Mutating a minibinder against a bacterial DUF1805 protein

The target was a bacterial DUF1805 domain-containing protein.

Target sequence: MTNLPIAQQRQLMTPFGPAVGASYEWQGGQYCAIHTTNGVVGCGIYDLNCANEFGMAFAIAKGTPEHPLRQPEDLLEAKIVGVSTKASEFGIKIGMSGLDALEKLMVRGS

Starting binder sequence: SEENNAEAVEEFTELILAAAPKMFEQLGVEEASERFRELLRENRGSFESLRELLDFIGEVLVEIGVPEENRRQMMRLLRILRRSFLRRRRRRR

Co-folded model of the target and the binder:
Amino acid sequence: MTNLPIAQQRQLMTPFGPAVGASYEWQGGQYCAIHTTNGVVGCGIYDLNCANEFGMAFAIAKGTPEHPLRQPEDLLEAKIVGVSTKASEFGIKIGMSGLDALEKLMVRGS
Amino acid sequence: SEENNAEAVEEFTELILAAAPKMFEQLGVEEASERFRELLRENRGSFESLRELLDFIGEVLVEIGVPEENRRQMMRLLRILRRSFLRRRRRRR
């Protein structure tokens, strides 16, 4: 028996339509993300240089010790601290909440 | 205090009414959206707080037959939206 990392993916209901919530937990770490057709709101483990190299819309949220980012819903109230070039084209800015960034990704296009 | 502000309750009610069609569509019960919106509109002005409003919404979801798992999911989202809404109002002051 081993404690292998657990990856979870589920439909995430949002006020803007459906998204996919992903979470991954391992020894000493975790991440979570909300995936939409236009881009991703994710936790601080994501690399913006990679996102920019491949033209991906990524908005990076930061947790606090009081509100760690473990589940996709945790991203909604977290502060955006990193924005890829493509994500900025959707109007996402540092200082927004994850919910605000998600709205920019989901309401602005089809 | 903002939690108990009549203007805030009315404003948040408008946000919920606008979001309801997409939320019910995601639950696969889009037809229930109009009944939900009707019940909420019929009771405008009845709530002294955002908590009372959310409690009423929980009751409406039971009445119109939304499954328990979906009710929990929706209420979790609404509580997050309430907190975000209140933070936005504070920043406008």

All structures and outcomes described here were computed, and none was measured in an experiment.

Trial 1 introduced L77M, and predicted binding was stronger. In binder helix 4, leucine had rested against target M13, T14 and P15. Methionine gave up T14 but reached target L76, while binder M23 gained contact with target P15. The longer, flexible side chain probably spanned this nonpolar patch more comfortably. The variant became the parent, the design on which further mutations were made and judged.

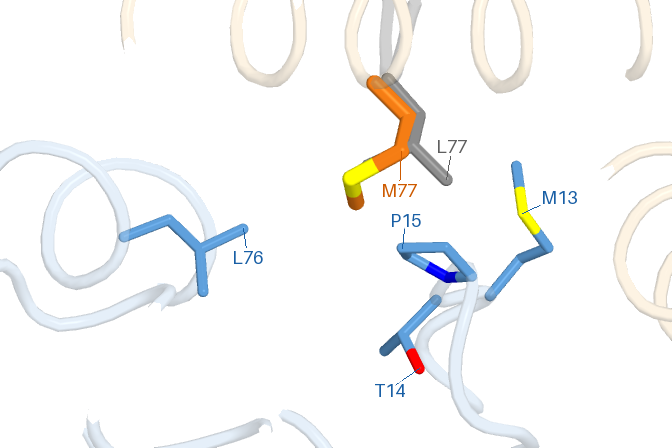
L77M beside target M13, P15 and L76, with the old side chain gray, the new one orange and target residues blue. Dashes in these pictures mark polar contacts in a single prediction; only those that persist from model to model count as bonds in the text.

In trial 2, M23L/Q26Y/M74I greatly reduced predicted binding. In the parent's helix 1, M23 lay against target M13 and P15, and Q26 hydrogen-bonded to the backbone of target T14. Binder M74 only grazed target M13. The variant could not be placed reliably, so its contacts offered no explanation, and the parent was kept.

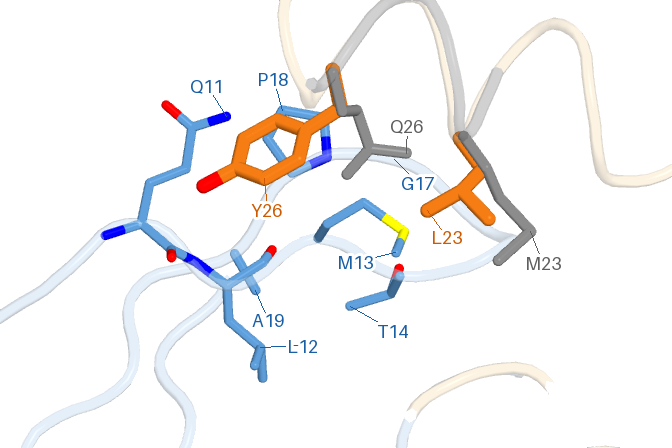
Q26Y and M23L superimposed on the parent's pose, near target M13, T14, G17 and P18.

Trial 3 tested Q26F alone, and predicted binding was essentially unchanged. Phenylalanine met target Q11 and M13, giving up the contacts with G17 and P18 and the hydrogen bond to T14. Binder Q73 gained a hydrogen bond to the backbone of target M13, which may have helped compensate. The mutation was not carried forward.

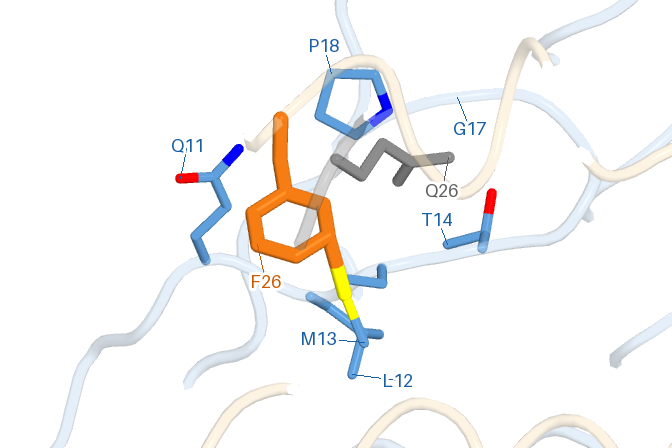
Q26F beside target Q11, M13, T14, G17 and P18.

With K22N/S84N/L86I, in trial 4, the binder was predicted to bind more tightly. Binder S84 had only brushed target L99 and D100, whereas asparagine lay against L99 and hydrogen-bonded to target S97 and D100. Binder position 22 stayed in light contact, and position 86 had no consistent partner. The longer reach of the amide at 84 was the likeliest explanation, though it was not tested alone. All three mutations entered the parent.

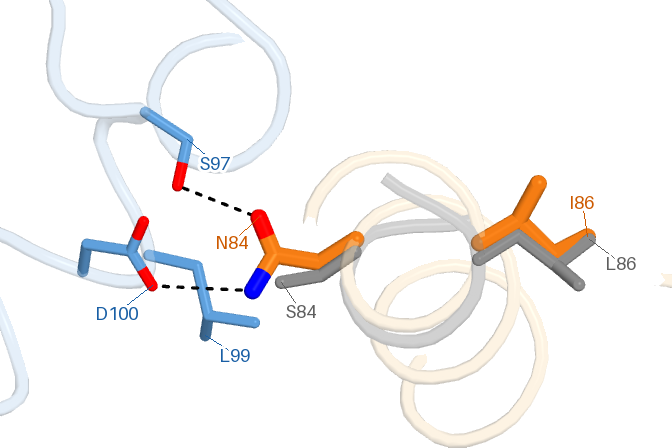
S84N and L86I, with target S97, L99 and D100.

Trial 5, M23L/L27Y/R88L, gave a large predicted loss and was discarded. Binder M23 and L27 had both touched target M13, and binder R88 had formed salt bridges with target D100 and E103. Leucine cannot pair with those acids, but without a dependable model of the complex the cause remained open.

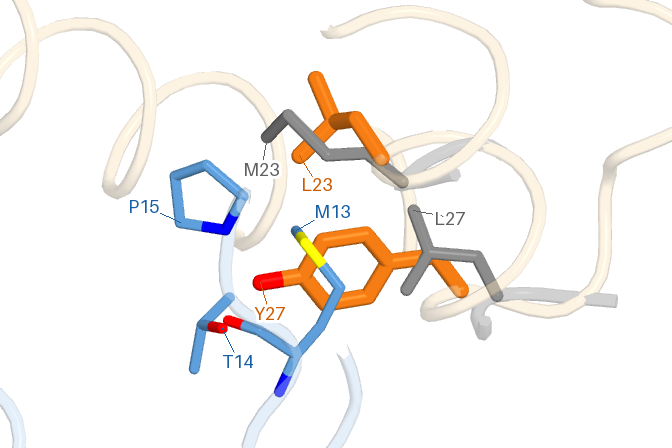
M23L and L27Y superimposed on the parent's pose, near target M13, T14 and P15.

Trial 6 combined N22H/M77V/I80L/R87K, and predicted binding was much weaker. Binder H22 settled against target P15, F16 and G17, but the short V77 no longer reached target L76. Binder L80 exchanged target E73 for L99, and binder K87 left target S97. Binder R76 also lost its salt bridge to target E73. These losses along helix 4 may have outweighed the added packing, and the parent stood.

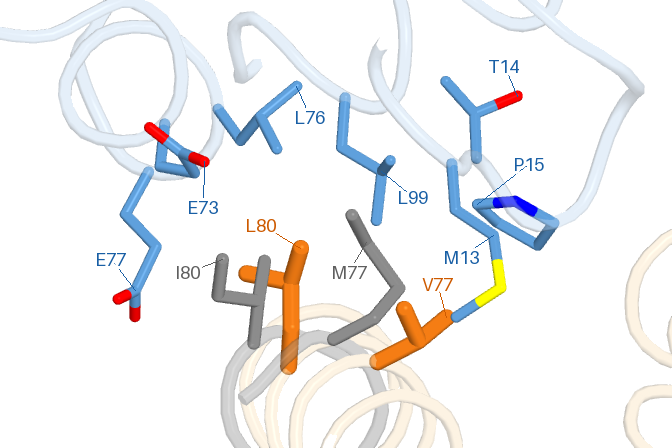
I80L and M77V among target M13, P15, E73, L76, E77 and L99.

In trial 7, N22S/Q26N/L27F/R87K sharply reduced predicted binding and was set aside. Asparagine kept the amide that binder Q26 had offered to the backbone of target T14, but on a shorter side chain. Whether reach mattered was unclear, since no trustworthy binding position emerged.

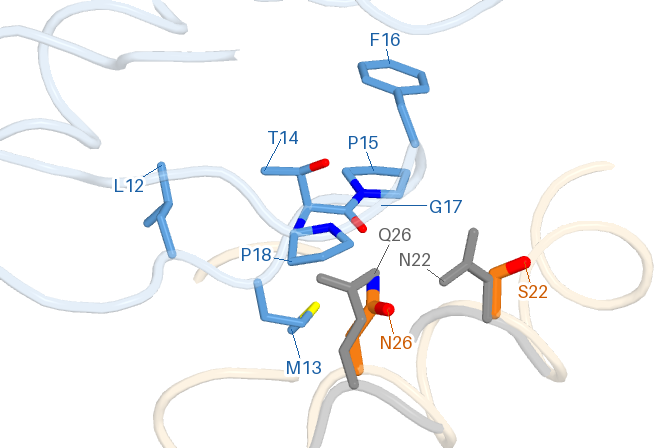
Q26N and N22S superimposed on the parent's pose, along target residues L12 to P18.

The trial 8 variant, N22V/Q26W/I80K, was predicted to bind far more weakly and was dropped. Binder I80 had rested against target E73, L76 and E77. Lysine might suit the acids but would put a charge beside the leucine. The variant's placement was too uncertain to test that idea.

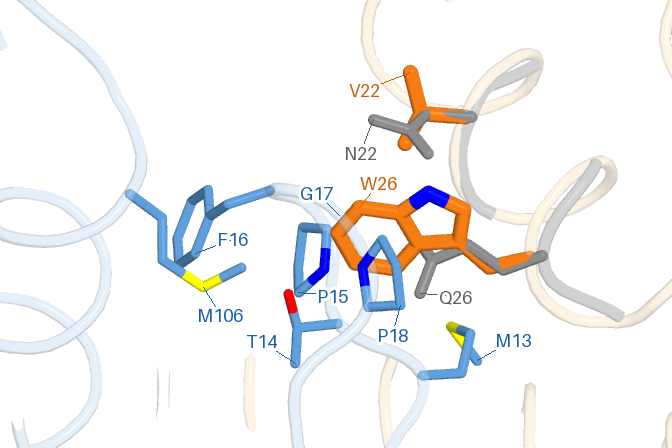
Q26W and N22V superimposed on the parent's pose, along target residues M13 to P18.

Trial 9 made R76Y/M77I/R87Q/R88Y, with a large predicted loss. The mutations stripped positive charge from helix 4, where binder R76 had paired with target E73 and binder R88 with target D100 and E103. A poorer match to this acidic surface was plausible, although no reliable complex was obtained. The parent was retained.

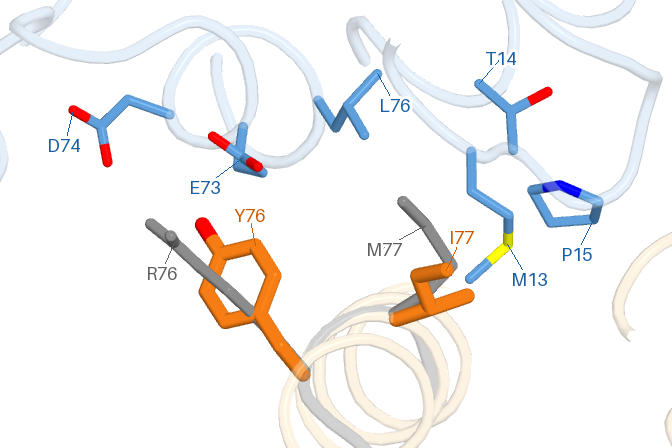
R76Y and M77I superimposed on the parent's pose, near target M13, P15, E73 and L76.

For A19R/N22Y/Q26Y/R44E, in trial 10, predicted binding was much weaker. Binder R19 gained a salt bridge to target E103, binder Y22 leaned on target F16, and binder position 44 stayed out of the interface. Binder Y26 lost the hydrogen bond to target T14, but Q26F had tolerated that loss. The contacts did not explain the result, and the variant was rejected.

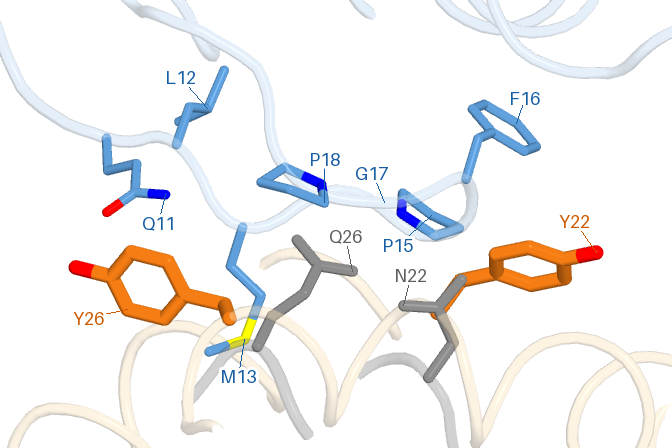
Q26Y and N22Y beside target Q11, M13, P15, F16 and G17.

Trial 11 introduced F24L/L27I/V29M/Q73Y, and predicted binding was improved. In helix 4, binder Q73 had only skimmed target M13. Tyrosine lay against target M13 and E73 and hydrogen-bonded to the latter, its ring and hydroxyl apparently suiting this mixed surface. Binder N22 also gained a hydrogen bond to the backbone of target G17. Binder I27 made lighter contact than leucine had, binder R76 lost its salt bridge, and binder positions 24 and 29 had no regular partners. No mutation could be credited alone, and all four passed into the parent.

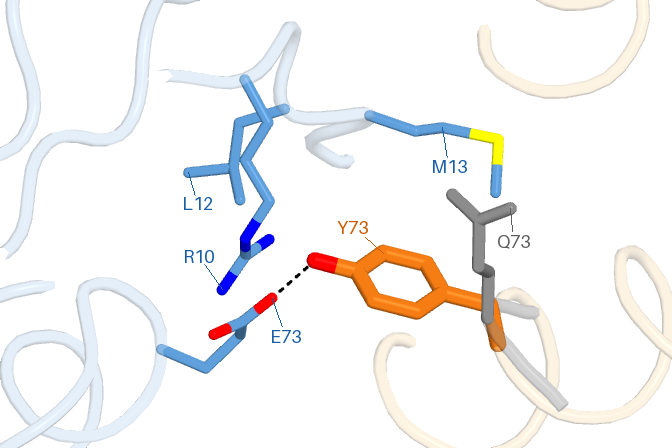
Q73Y beside target R10, L12, M13 and E73.

In trial 12, N22A/M29N/R44K/L81R produced a large predicted loss and was not kept. Alanine removed the amide of binder N22, which had bonded to target G17, and arginine put a charge where binder L81 had grazed target L99. Either could have been costly, but the variant could not be positioned with confidence.

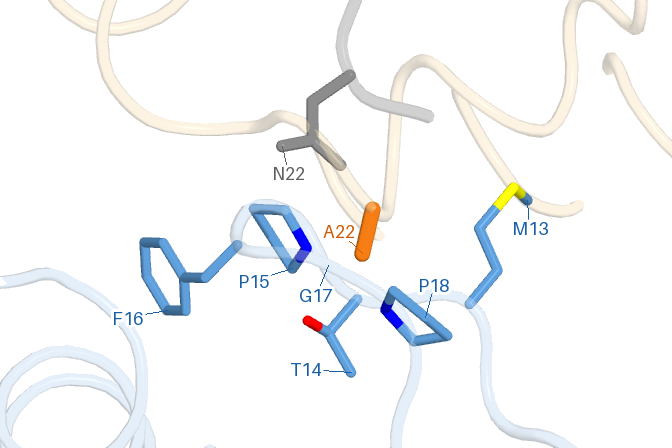
N22A superimposed on the parent's pose, along target residues M13 to P18.

Trial 13 tested I27F/N70D/R83M, and predicted binding was greatly reduced. Binder F27 made fuller contact with target M13, but binder M23, D70 and M74 no longer lay against it. The salt bridge from binder R83 to target E77 disappeared, as did the bond from binder N22 to target G17. Both lost polar pairing and rearranged packing may have contributed. The parent stayed.

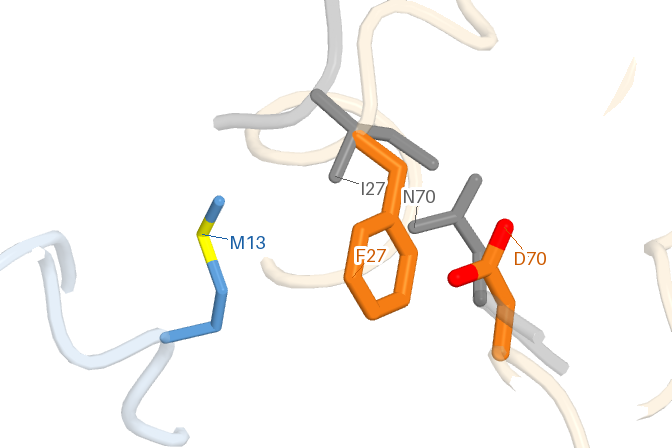
I27F and N70D with target M13.

With M23L/Q26F/Y73R/N84D, in trial 14, the binder was predicted to bind much more weakly. Binder L23 kept target M13 but lost T14 and P15, and the hydrogen bonds from binder positions 26, 73 and 84 vanished. Binder R73 now sat near target R10, and binder D84 near target D100. Repulsion between these like charges probably added to the cost, and the variant was discarded.

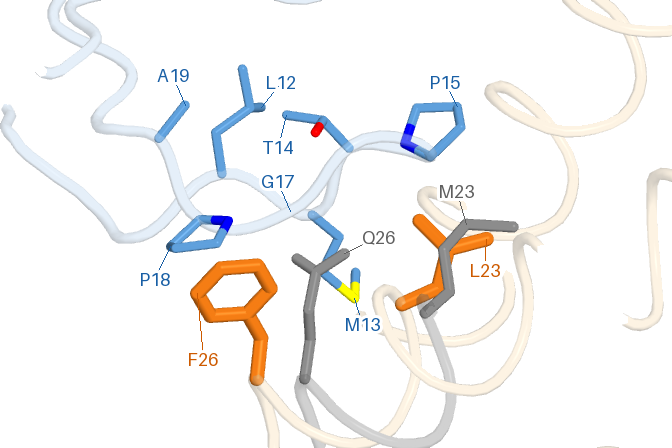
Q26F and M23L beside target M13, T14, P15, G17 and P18.

Trial 15, N22K/Y73Q/M77L/N84S, reduced predicted binding and was not adopted. It restored four starting residues, removing hydrogen bonds to target G17, E73, S97 and D100, along with the contact between binder position 77 and target L76. This supported the earlier substitutions as a group without ranking them.

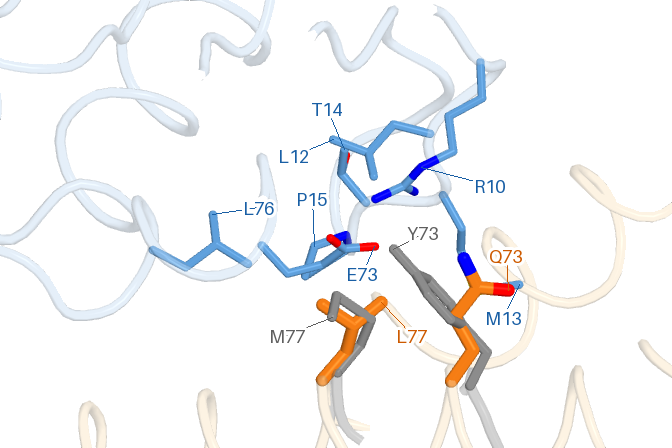
M77L and Y73Q among target M13, T14, P15, E73 and L76.

In trial 16, M23F/N70W/Y73N gave weaker predicted binding. The binder shifted toward a target strand, with its F23 against target Q11, L12 and M13, its W70 against Q11 and its N73 against R10. The hydrogen bonds to the backbone of target T14 and G17 were lost. The bulky new rings may have drawn the binder away from that loop. The parent was kept.

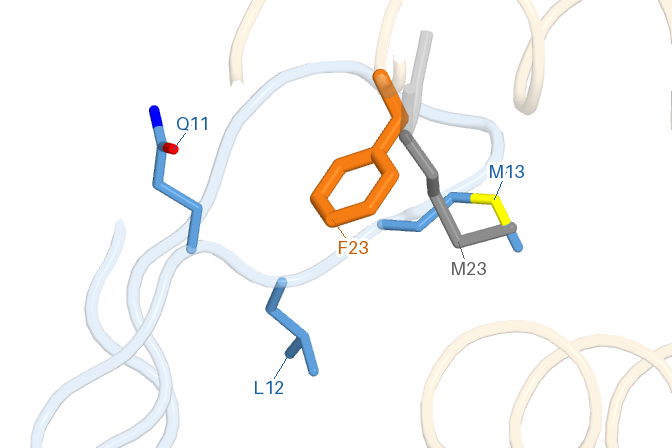
M23F beside target Q11, L12 and M13, with the parent superimposed on the new pose.

Trial 17 combined Q26I/I27M/M74V/R88H, and the predicted loss was large. Binder I26 and M27 both touched target M13, but the shorter V74 did not, and the hydrogen bonds to target T14 and G17 were gone. Binder H88 hydrogen-bonded to target D100 in place of the salt bridges to D100 and E103. A mostly neutral histidine probably suited those acids less well, though its share was unknown. The variant was dropped.

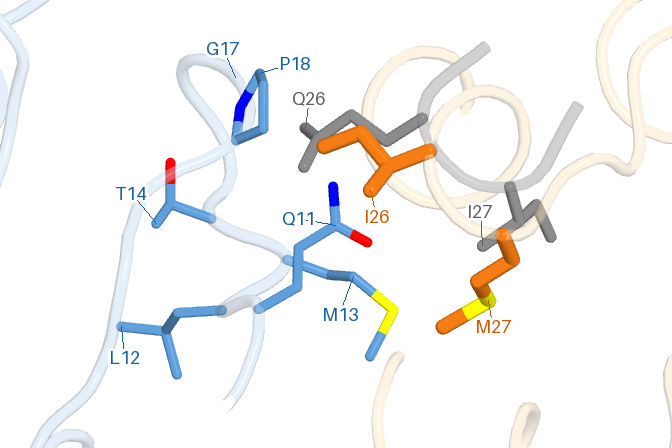
Q26I and I27M beside target Q11, M13, T14, G17 and P18.

For N22V/Y73F/R88N, in trial 18, predicted binding was reduced. Binder V22 traded the hydrogen bond to target G17 for packing against P15 and F16. Binder F73, lacking the hydroxyl, lost target E73, and binder N88 offered target D100 only a neutral hydrogen bond. Each mutation gave up a polar interaction, so any could have contributed, and none was kept.

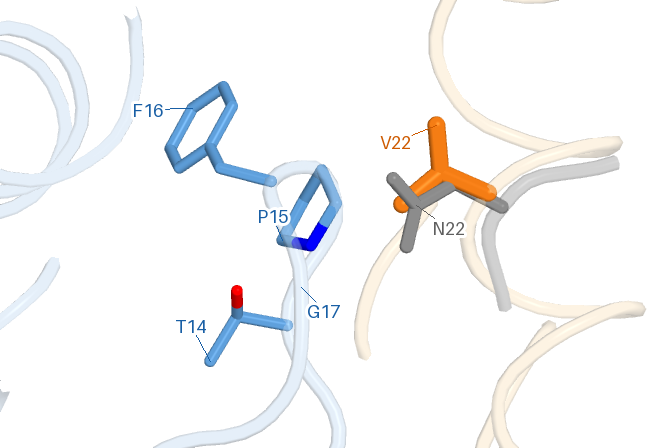
N22V beside target T14, P15, F16 and G17.

The best design was the parent established in trial 11. It carried K22N/F24L/L27I/V29M/Q73Y/L77M/S84N/L86I and was predicted to bind far more tightly than the starting binder.

Final binder sequence: SEENNAEAVEEFTELILAAAPNMLEQIGMEEASERFRELLRENRGSFESLRELLDFIGEVLVEIGVPEENRRYMMRMLRILRRNFIRRRRRRR

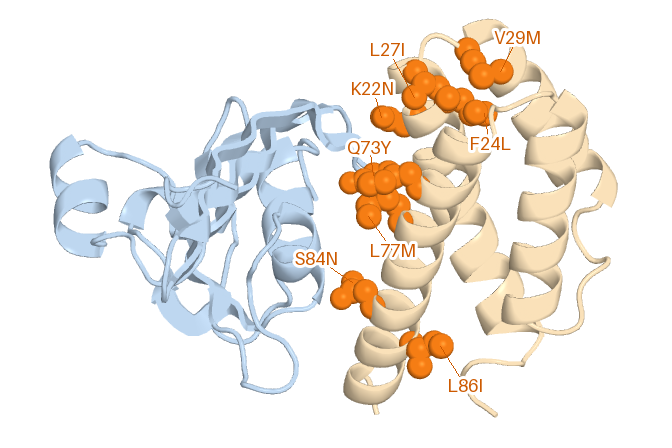
The final complex, with the target pale blue, the binder pale orange and side chains that differ from the start as orange spheres.

The predictions favored a binder whose helices 1 and 4 covered target M13, P15 and L76 with nonpolar side chains: flexible methionines at 23, 74 and 77, and isoleucine at 80. Only M77 was shown to help on its own. Around this patch they favored hydrogen-bonding groups, with binder N22 facing the backbone of target G17, binder Y73 facing target E73, and binder N84 facing target S97 and D100. Binder Q26 bonded to the backbone of target T14, although phenylalanine was tolerated there in an early parent. Binder arginines at 83 and 88 matched target E77, D100 and E103.

The predictions disfavored variants that removed those arginines, shortened the methionines, placed like charges beside target R10 or D100, or put aromatic rings at binder positions 23, 27 or 70. Those changes always came with other mutations, so they are cautions about combinations, and their individual predicted costs remain unknown.